The target is PtsN, the nitrogen regulatory IIA component of the PTS system from Parvularcula.

Target sequence: MANDLSAFLAKEDIILGLNARCKRGALKALADHAARRLDLDADKVFEALMSREQLGSTGIGRGIAIPHAKIALDRLHMTFARVAKPIDFDAVDDEPVDLLFLLLAPEEATTDHLKALARVARLVRPVEAQKSLRGAGSEEGVYGLLTGFLNVRAA

Starting minibinder sequence: MSEDELYIYQLASNFYIYLKEYFKKRGEPMTKESVKKILDEVEEDLGDMSPEFRKVIDELLENQ

A model of the two together, with the target as the first chain:
């Protein structure tokens, strides 16, 4: 399928100890990481994420959020982060967030961005996937779970 | 609302917000028909979203 997570997720973009105490701090840390990885302006990435968040929380429940924004870049990018101490993300179910999926999309890629959002949501919907992502002990383990999702979904 | 209903609601709300900004920026009306076209395109690649997801999207459109 066209939107395989391996196409926009690399092992270097898996952070198992994101240092963040609040939503703004988490978005800043994600923006700084992505900007370094993609050679982008960190302030512009952060502003895009905050602007989207102000329209309504990107939390999708069960301690999971998918912060997302359009930015000037060539292709979809994903960063996964796990936060040791769950943070308030203003999610509708009032659950604090410890799993963050950053999605950055080209400004012109409307359908591709929605497809990526939907694929992440389907990947994390099973409780077993959530448990595995929270319990994984290494970036390599998380990468295997996220890129092998369809095969591991049977598990 | 059950945990599954809250999850679907939150996901649909995220899609709705994205779509609302998309149509606003383009100066095009956000209607059940125009939204359905985009959702059908997403489902073509990913398989069906749930009927519950589409129902929440329709409800959000009706309440705008």
């Amino acid at each position: 399928m066209a939107n395989d997570l391996s196409a926009f997720l690399a092992k270097e973009d898996i952070i198992l100890g994101l240092n963040a105490r609040c939503k703004r701090g988490a978005l800043k840390a994600l923006a700084d990481h992505a900007a370094r990885r993609l050679d982008l302006d960190a302030d512009k990435v952060f502003e895009a994420l905050m602007s989207r968040e102000q329209l309504g929380s990107t939390g999708i429940g069960r301690g999971i959020a998918i912060p997302h924004a359009k930015i000037a870049l060539d292709r979809l990018h994903m960063t996964f982060a796990r936060v040791a101490k769950p943070i308030d993300f203003d999610a509708v179910d009032d659950e604090p967030v410890d799993l963050l999926f950053l999605l950055l999309a080209p400004e012109e890629a409307t359908t591709d961005h929605l497809k990526a959002l939907a694929r992440v949501a389907r990947l994390v919907r099973p409780v077993e996937a959530q448990k595995s992502l929270r319990g994984a002990g290494s970036e390599e383990g998380v990468y295997g779970l996220l890129t092998g999702f369809l095969n591991v979904r049977a598990a | 609302m059950s945990e599954d209903e809250l999850y679907i609601y939150q996901l649909a709300s995220n899609f709705y917000i994205y779509l609302k900004e998309y149509f606003k920026k383009r100066g095009e009306p956000m209607t059940k028909e125009s939204v359905k076209k985009i959702l059908d395109e997403v489902e073509e690649d990913l398989g069906d979203m749930s009927p519950e997801f589409r129902k929440v999207i329709d409800e959000l459109l009706e309440n705008q």

All structures and binding effects described here are predicted by computation, not measured in a laboratory.

## Candidate 1: Gln10 to leucine

With leucine in place of Gln10, in its first helix, the binder is predicted to bind worse. Both side chains rest against target Ile60 and Val92, but only glutamine hydrogen-bonds to the Val92 backbone. Hydrophobic neighbours do not guarantee a good fit, and leucine's branched shape may be awkward here.

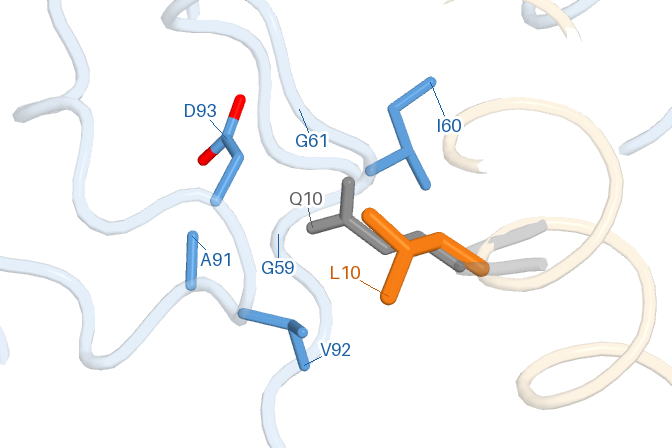
Leucine (orange) in place of binder Gln10 (gray), with target residues including Ile60 and Val92 in blue. The close-ups each come from a single predicted structure, whose polar contacts are dashed; some don't hold up in repeat predictions, and the text doesn't count them.

## Candidate 2: Phe15 to tryptophan

Predicted affinity decreases with tryptophan in place of Phe15, also in the first helix. Phenylalanine covers a hydrophobic patch formed by target Leu114, Leu117 and Ala118. Tryptophan loses Leu117, suggesting that the larger ring sits less snugly.

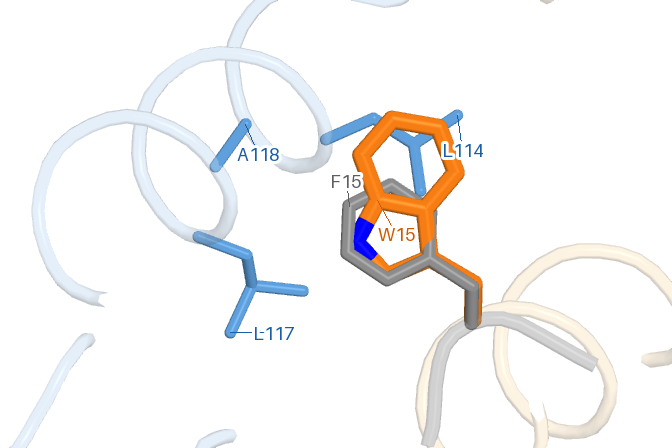
Tryptophan in place of binder Phe15, beside target Leu114, Leu117 and Ala118.

## Candidate 3: Gln10 to valine

Valine in place of Gln10 is inferior by the score to the current lead, still the starting design. It touches target Ile60 and Val92 without forming glutamine's hydrogen bond. Valine branches close to the backbone, which may suit neither the helix nor the available space.

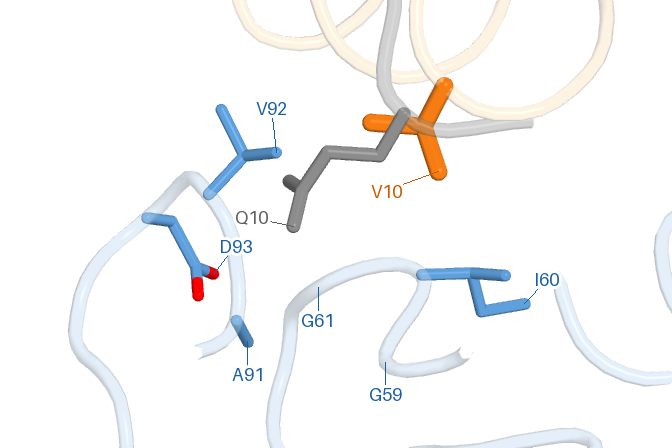
Valine in place of binder Gln10, near target Ile60 and Val92.

## Candidate 4: Gln10 to lysine

The candidate with lysine in place of Gln10 is predicted to bind worse. Lysine stays against target Ile60 and Val92 and hydrogen-bonds to the backbone of Ser57 instead of Val92. That bond may not repay the cost of confining a charge among hydrophobic groups.

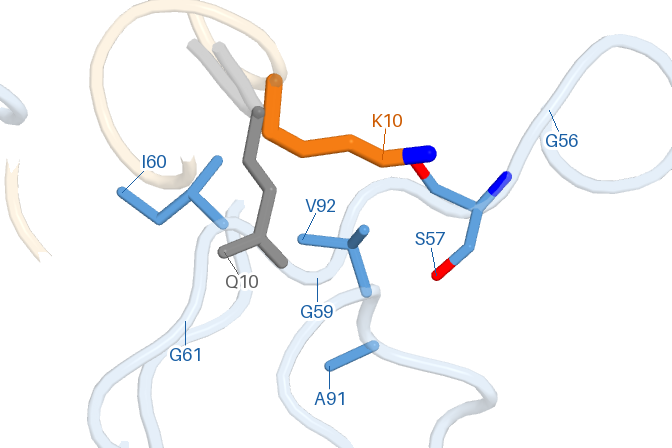
Lysine in place of binder Gln10, with target Ser57, Ile60 and Val92.

## Candidate 5: Tyr9 to leucine

Leucine in place of Tyr9, in the first helix, leaves predicted affinity about the same. Tyrosine leans on target Val92, while leucine makes no lasting contact, so this interaction appears dispensable. The mutation is not kept.

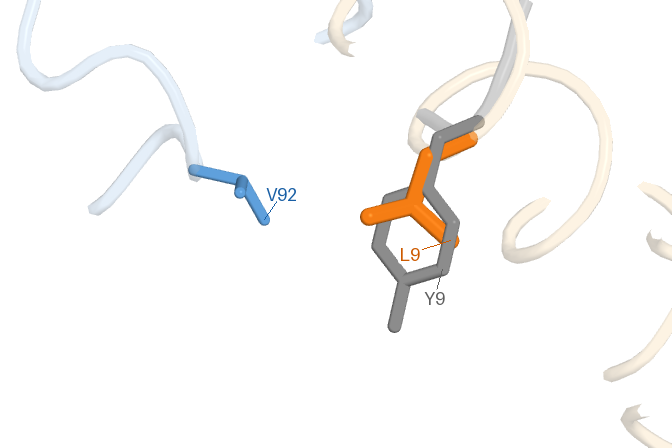
Leucine in place of binder Tyr9, with target Val92.

## Candidate 6: Positions 7, 10 and 45

This candidate combines glutamate in place of Tyr7, valine in place of Gln10 and, in the second helix, methionine in place of Asp45. It is predicted to bind far worse.

In the current lead, Tyr7 lies against target Ile60, Arg62 and Arg125 and hydrogen-bonds to the Ala121 backbone. Binder Gln10 bonds to target Val92, and binder Asp45 forms a salt bridge with target Lys115. Replacing all three plausibly removes too much support, but the new complex cannot be modelled reliably, and the size of the drop cannot be assigned to one mutation.

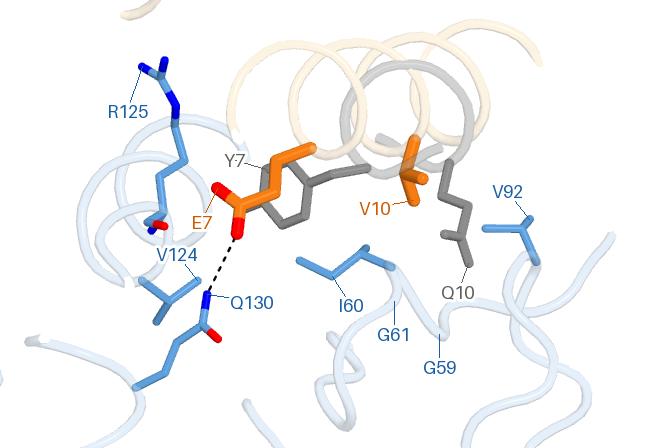
Valine in place of binder Gln10 and glutamate in place of Tyr7, with target Ile60, Val92 and Arg125.

## Candidate 7: Gln10 to methionine

Methionine in place of Gln10 is about level with the current lead by the score and is not adopted. It gives up the hydrogen bond but reaches target Gly61 and Asp93 as well as Ile60 and Val92. Its flexible, unbranched chain may adapt well enough to break even.

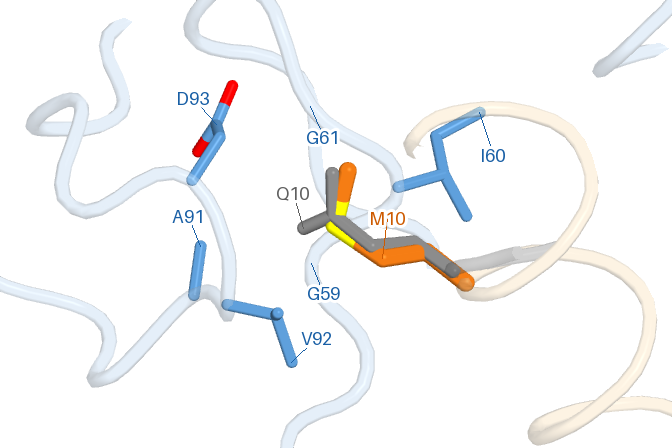
Methionine in place of binder Gln10, beside target Ile60, Gly61, Val92 and Asp93.

## Candidate 8: Asn14 to threonine

With threonine in place of Asn14, midway along the first helix, predicted affinity decreases. Asparagine hydrogen-bonds to target Arg52 and the Ser57 backbone, whereas threonine only grazes Arg52 and His68. The amide probably supplies a reach and geometry that threonine's hydroxyl cannot match.

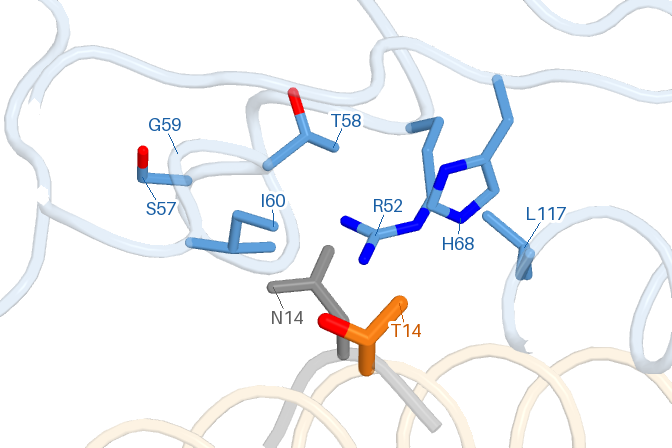
Threonine in place of binder Asn14, with target Arg52, Ser57 and His68.

## Candidate 9: Leu6 to asparagine

Asparagine in place of Leu6, early in the first helix, makes little difference to predicted affinity. Either residue rests on target Asp93, so this contact does not seem to need a hydrophobic side chain. The binder keeps Leu6.

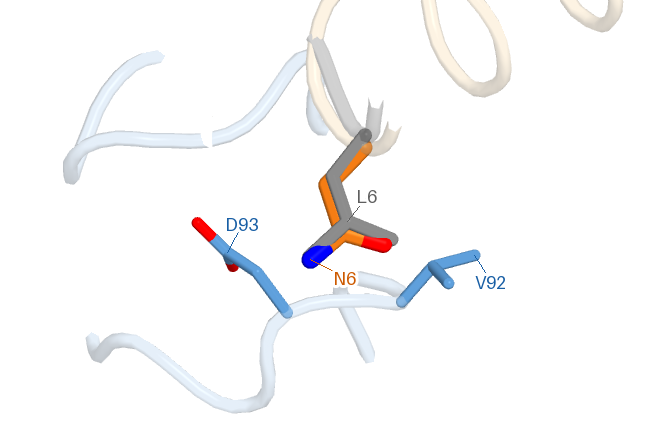
Asparagine in place of binder Leu6, near target Val92 and Asp93.

## Candidate 10: Asp4 to tryptophan

With tryptophan in place of Asp4, near its amino terminus, the binder is predicted to bind about as well as before. A salt bridge to target Arg62 gives way to packing against target Arg125, perhaps an even exchange. The current lead stands.

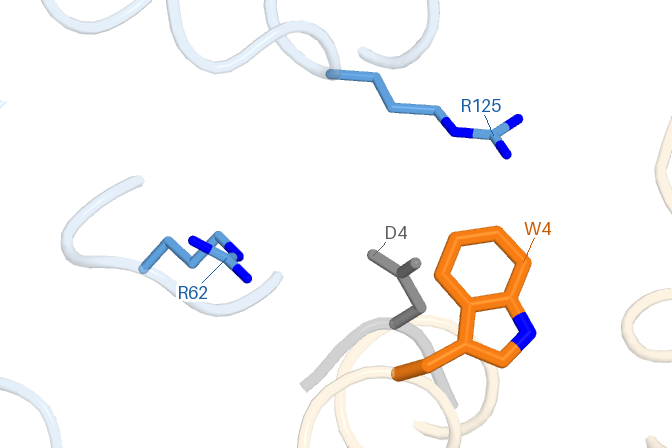
Tryptophan in place of binder Asp4, with target Arg62 and Arg125.

## Candidate 11: Leu11 to alanine

Alanine in place of Leu11, in the first helix, is comparable by the score and is not retained. Leucine sits against target Ala121, while alanine just brushes it and Ile60. Other contacts also lapse, including that of binder Phe15 with target Leu117, so the contacts do not explain this tolerance.

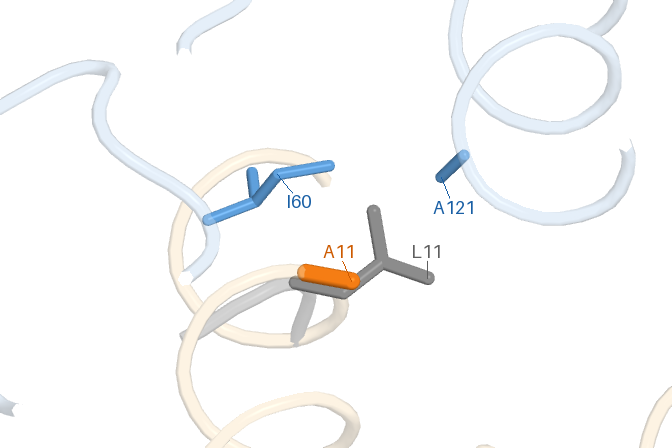
Alanine in place of binder Leu11, near target Ile60 and Ala121.

## Candidate 12: Gln10 to tyrosine

Tyrosine in place of Gln10 decreases predicted affinity. The ring meets target Ile60 and Val92 without the hydrogen bond, while binder Leu6 and Leu46 lose touch with target Asp93 and Arg119, respectively. A rigid, bulky group here may nudge the binder out of position.

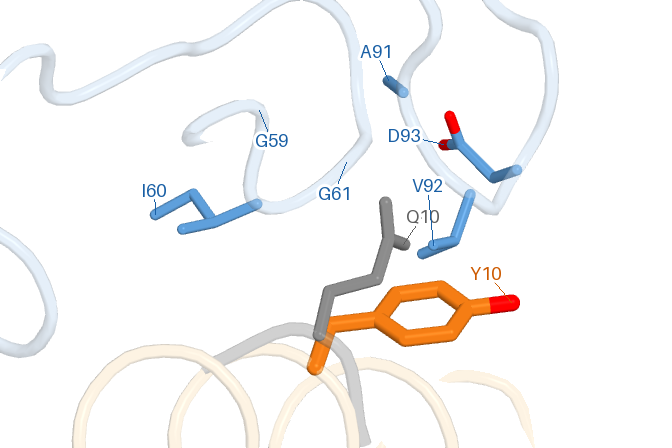
Tyrosine in place of binder Gln10, with target Ile60, Val92 and Asp93.

## Candidate 13: Positions 7, 10 and 18

Three mutations come together in the first helix: phenylalanine in place of Tyr7, leucine in place of Gln10 and phenylalanine in place of Tyr18. Predicted affinity is essentially unchanged, and none is kept.

Each position loses a hydrogen bond to the target backbone, but much of the packing survives. Binder Phe7 meets target Ile60, Ala121 and Arg125, and binder Phe18 retains tyrosine's contacts with target Lys70, His113 and Leu114. Since binder Leu10 alone is unfavorable, the other mutations may compensate, though their effects cannot be separated.

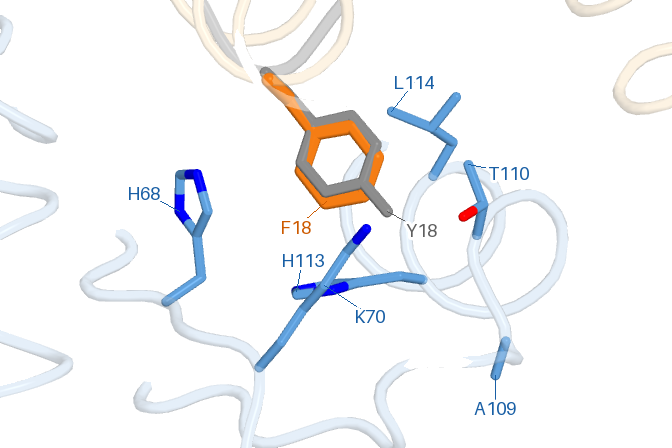
Phenylalanine in place of binder Tyr18, with target Lys70, Thr110, His113 and Leu114.

## Candidate 14: Arg26 to glutamate

With glutamate in place of Arg26, late in the first helix, the candidate is predicted to bind better and becomes the current lead. Neither residue has a persistent contact with the target. Elsewhere, binder Tyr18 gains a hydrogen bond to target His113, and the backbone of binder Gly47 gains one to target Arg122. The charge reversal might suit a site rich in lysine and arginine, but no direct contact accounts for the gain.

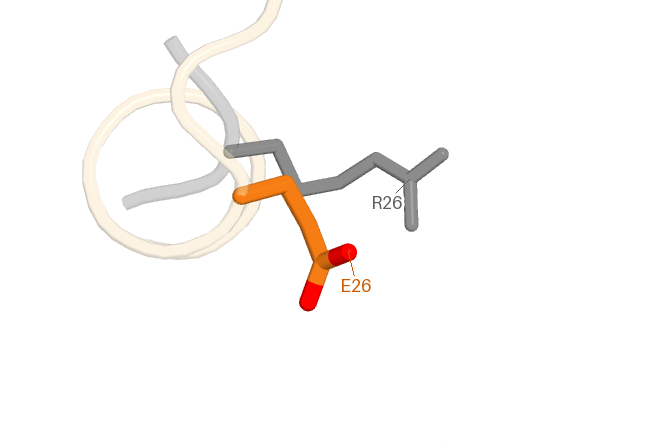
Glutamate in place of binder Arg26, with no target residue near enough to show.

## Candidate 15: Gln10 to glycine

Glycine in place of Gln10 increases predicted affinity, and it joins Glu26 in the current lead. Glycine lacks glutamine's hydrogen bond and hardly reaches target Ile60 and Val92. However, binder Asp4 gains a salt bridge to target Arg125, and binder Tyr7 and Ile17 gain packing against target Ala121 and Gly56, respectively.

Removing the side chain may let the helix settle against the target's loops. A cramped site would also fit the poor results with branched, bulky or charged replacements and the tolerance of pliable methionine.

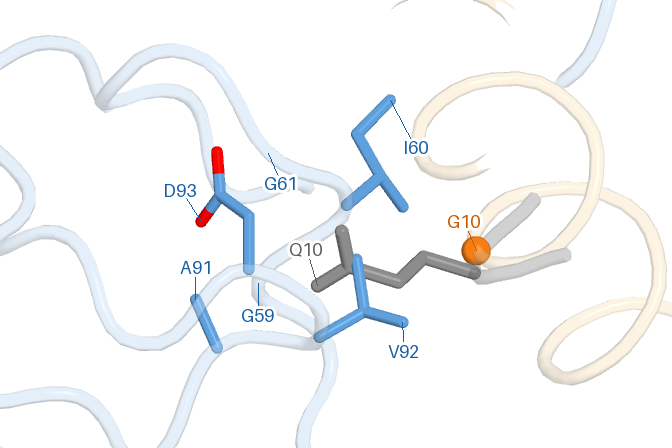
Glycine in place of binder Gln10, near target Gly59, Ile60, Gly61 and Val92.

## Candidate 16: Ser13 to lysine

Lysine in place of Ser13, in the first helix, roughly matches the current lead by the score. Neither side chain engages the target consistently, which probably explains the indifference. Serine stays.

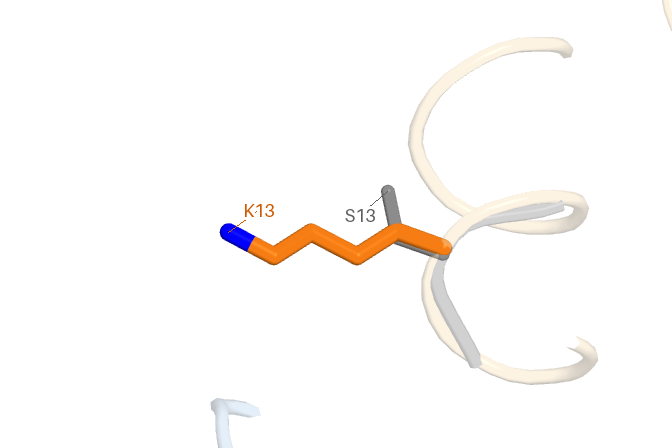
Lysine in place of binder Ser13, with no target residue close enough to draw.

## Candidate 17: Tyr18 to leucine

Leucine in place of Tyr18 is inferior by the score. In the current lead, tyrosine contacts target His68, Lys70, Thr110, His113 and Leu114 and hydrogen-bonds to His113. Leucine gains target Leu117 but loses Lys70, Thr110 and that bond. Binder Tyr7, Phe15 and Ile17 also shed contacts, so the cost may reflect a wider shift in fit.

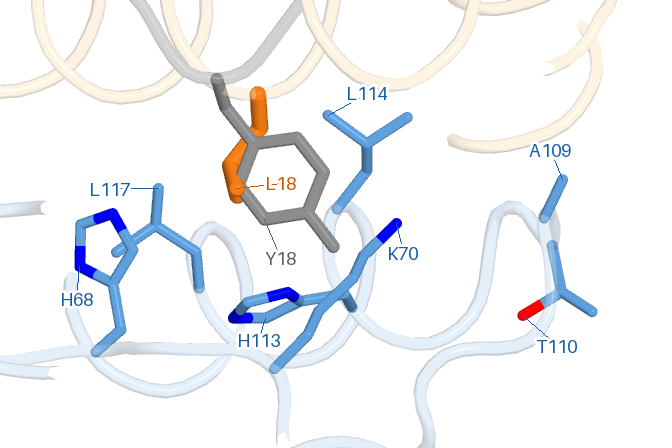
Leucine in place of binder Tyr18, with target His68, Lys70, Thr110, His113 and Leu117.

## Candidate 18: Positions 18, 22 and 53

This candidate has isoleucine in place of Tyr18 and histidine in place of Tyr22 in the first helix, plus histidine in place of Phe53 in the third. It is superior by the score, and all three are carried forward.

Binder Ile18 keeps tyrosine's packing against target His68, His113 and Leu114, though not its hydrogen bond. Binder His22 preserves the contact with target Thr110 and adds a hydrogen bond to it. Position 53 makes no regular target contact before or after. The new bond may help, but no mutation can be credited individually.

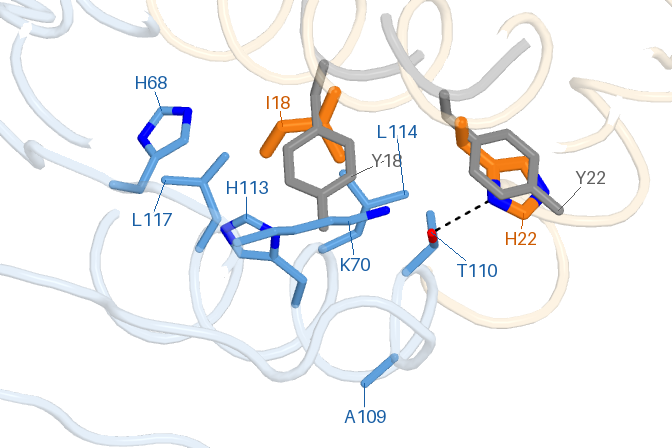
Isoleucine in place of binder Tyr18 and histidine in place of Tyr22, with target His68, Thr110, His113 and Leu114.

## What the predictions favor

Candidate 18 is the best design overall and is predicted to bind far better than the start, with a confidently modelled interface. It carries Gly10, Ile18, His22, Glu26 and His53.

Final sequence: MSEDELYIYGLASNFYIILKEHFKKEGEPMTKESVKKILDEVEEDLGDMSPEHRKVIDELLENQ

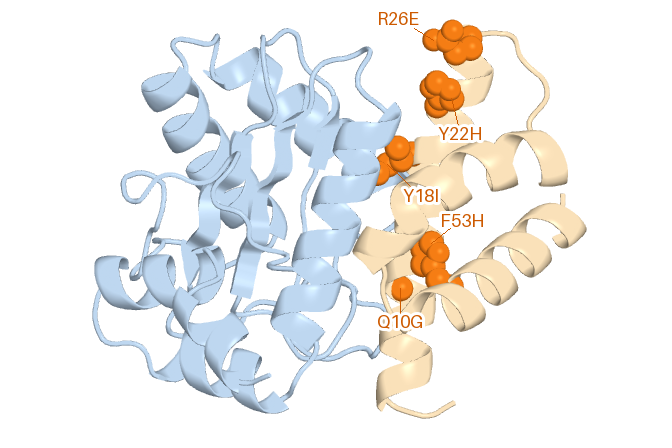
The final complex, with the target pale blue, the binder pale orange and side chains that differ from the start as orange spheres.

The predictions favor an interface built mainly on the binder's first helix: an aromatic ring at position 7 against target Ile60 and Arg125, asparagine at 14 bonding to target Arg52 and Ser57, and phenylalanine at 15 on the hydrophobic patch around target Leu114. Binder position 10 does best with glycine. Position 18 suits a side chain that packs against target His113 and Leu114, and it need not be aromatic, although isoleucine is supported only together with binder His22 and His53.

Around this core, acidic binder residues complement the target's arginines: Asp4, Asp45 and Asp48 form salt bridges in the final model, and glutamate is favored over arginine at 26 even without direct contact. Binder positions 4, 6, 9, 11 and 13 each tolerate the one replacement tried.

The predictions argue against branched, bulky or positively charged residues at binder position 10, threonine at 14, tryptophan at 15, leucine alone at 18, and the combination of Glu7, Val10 and Met45.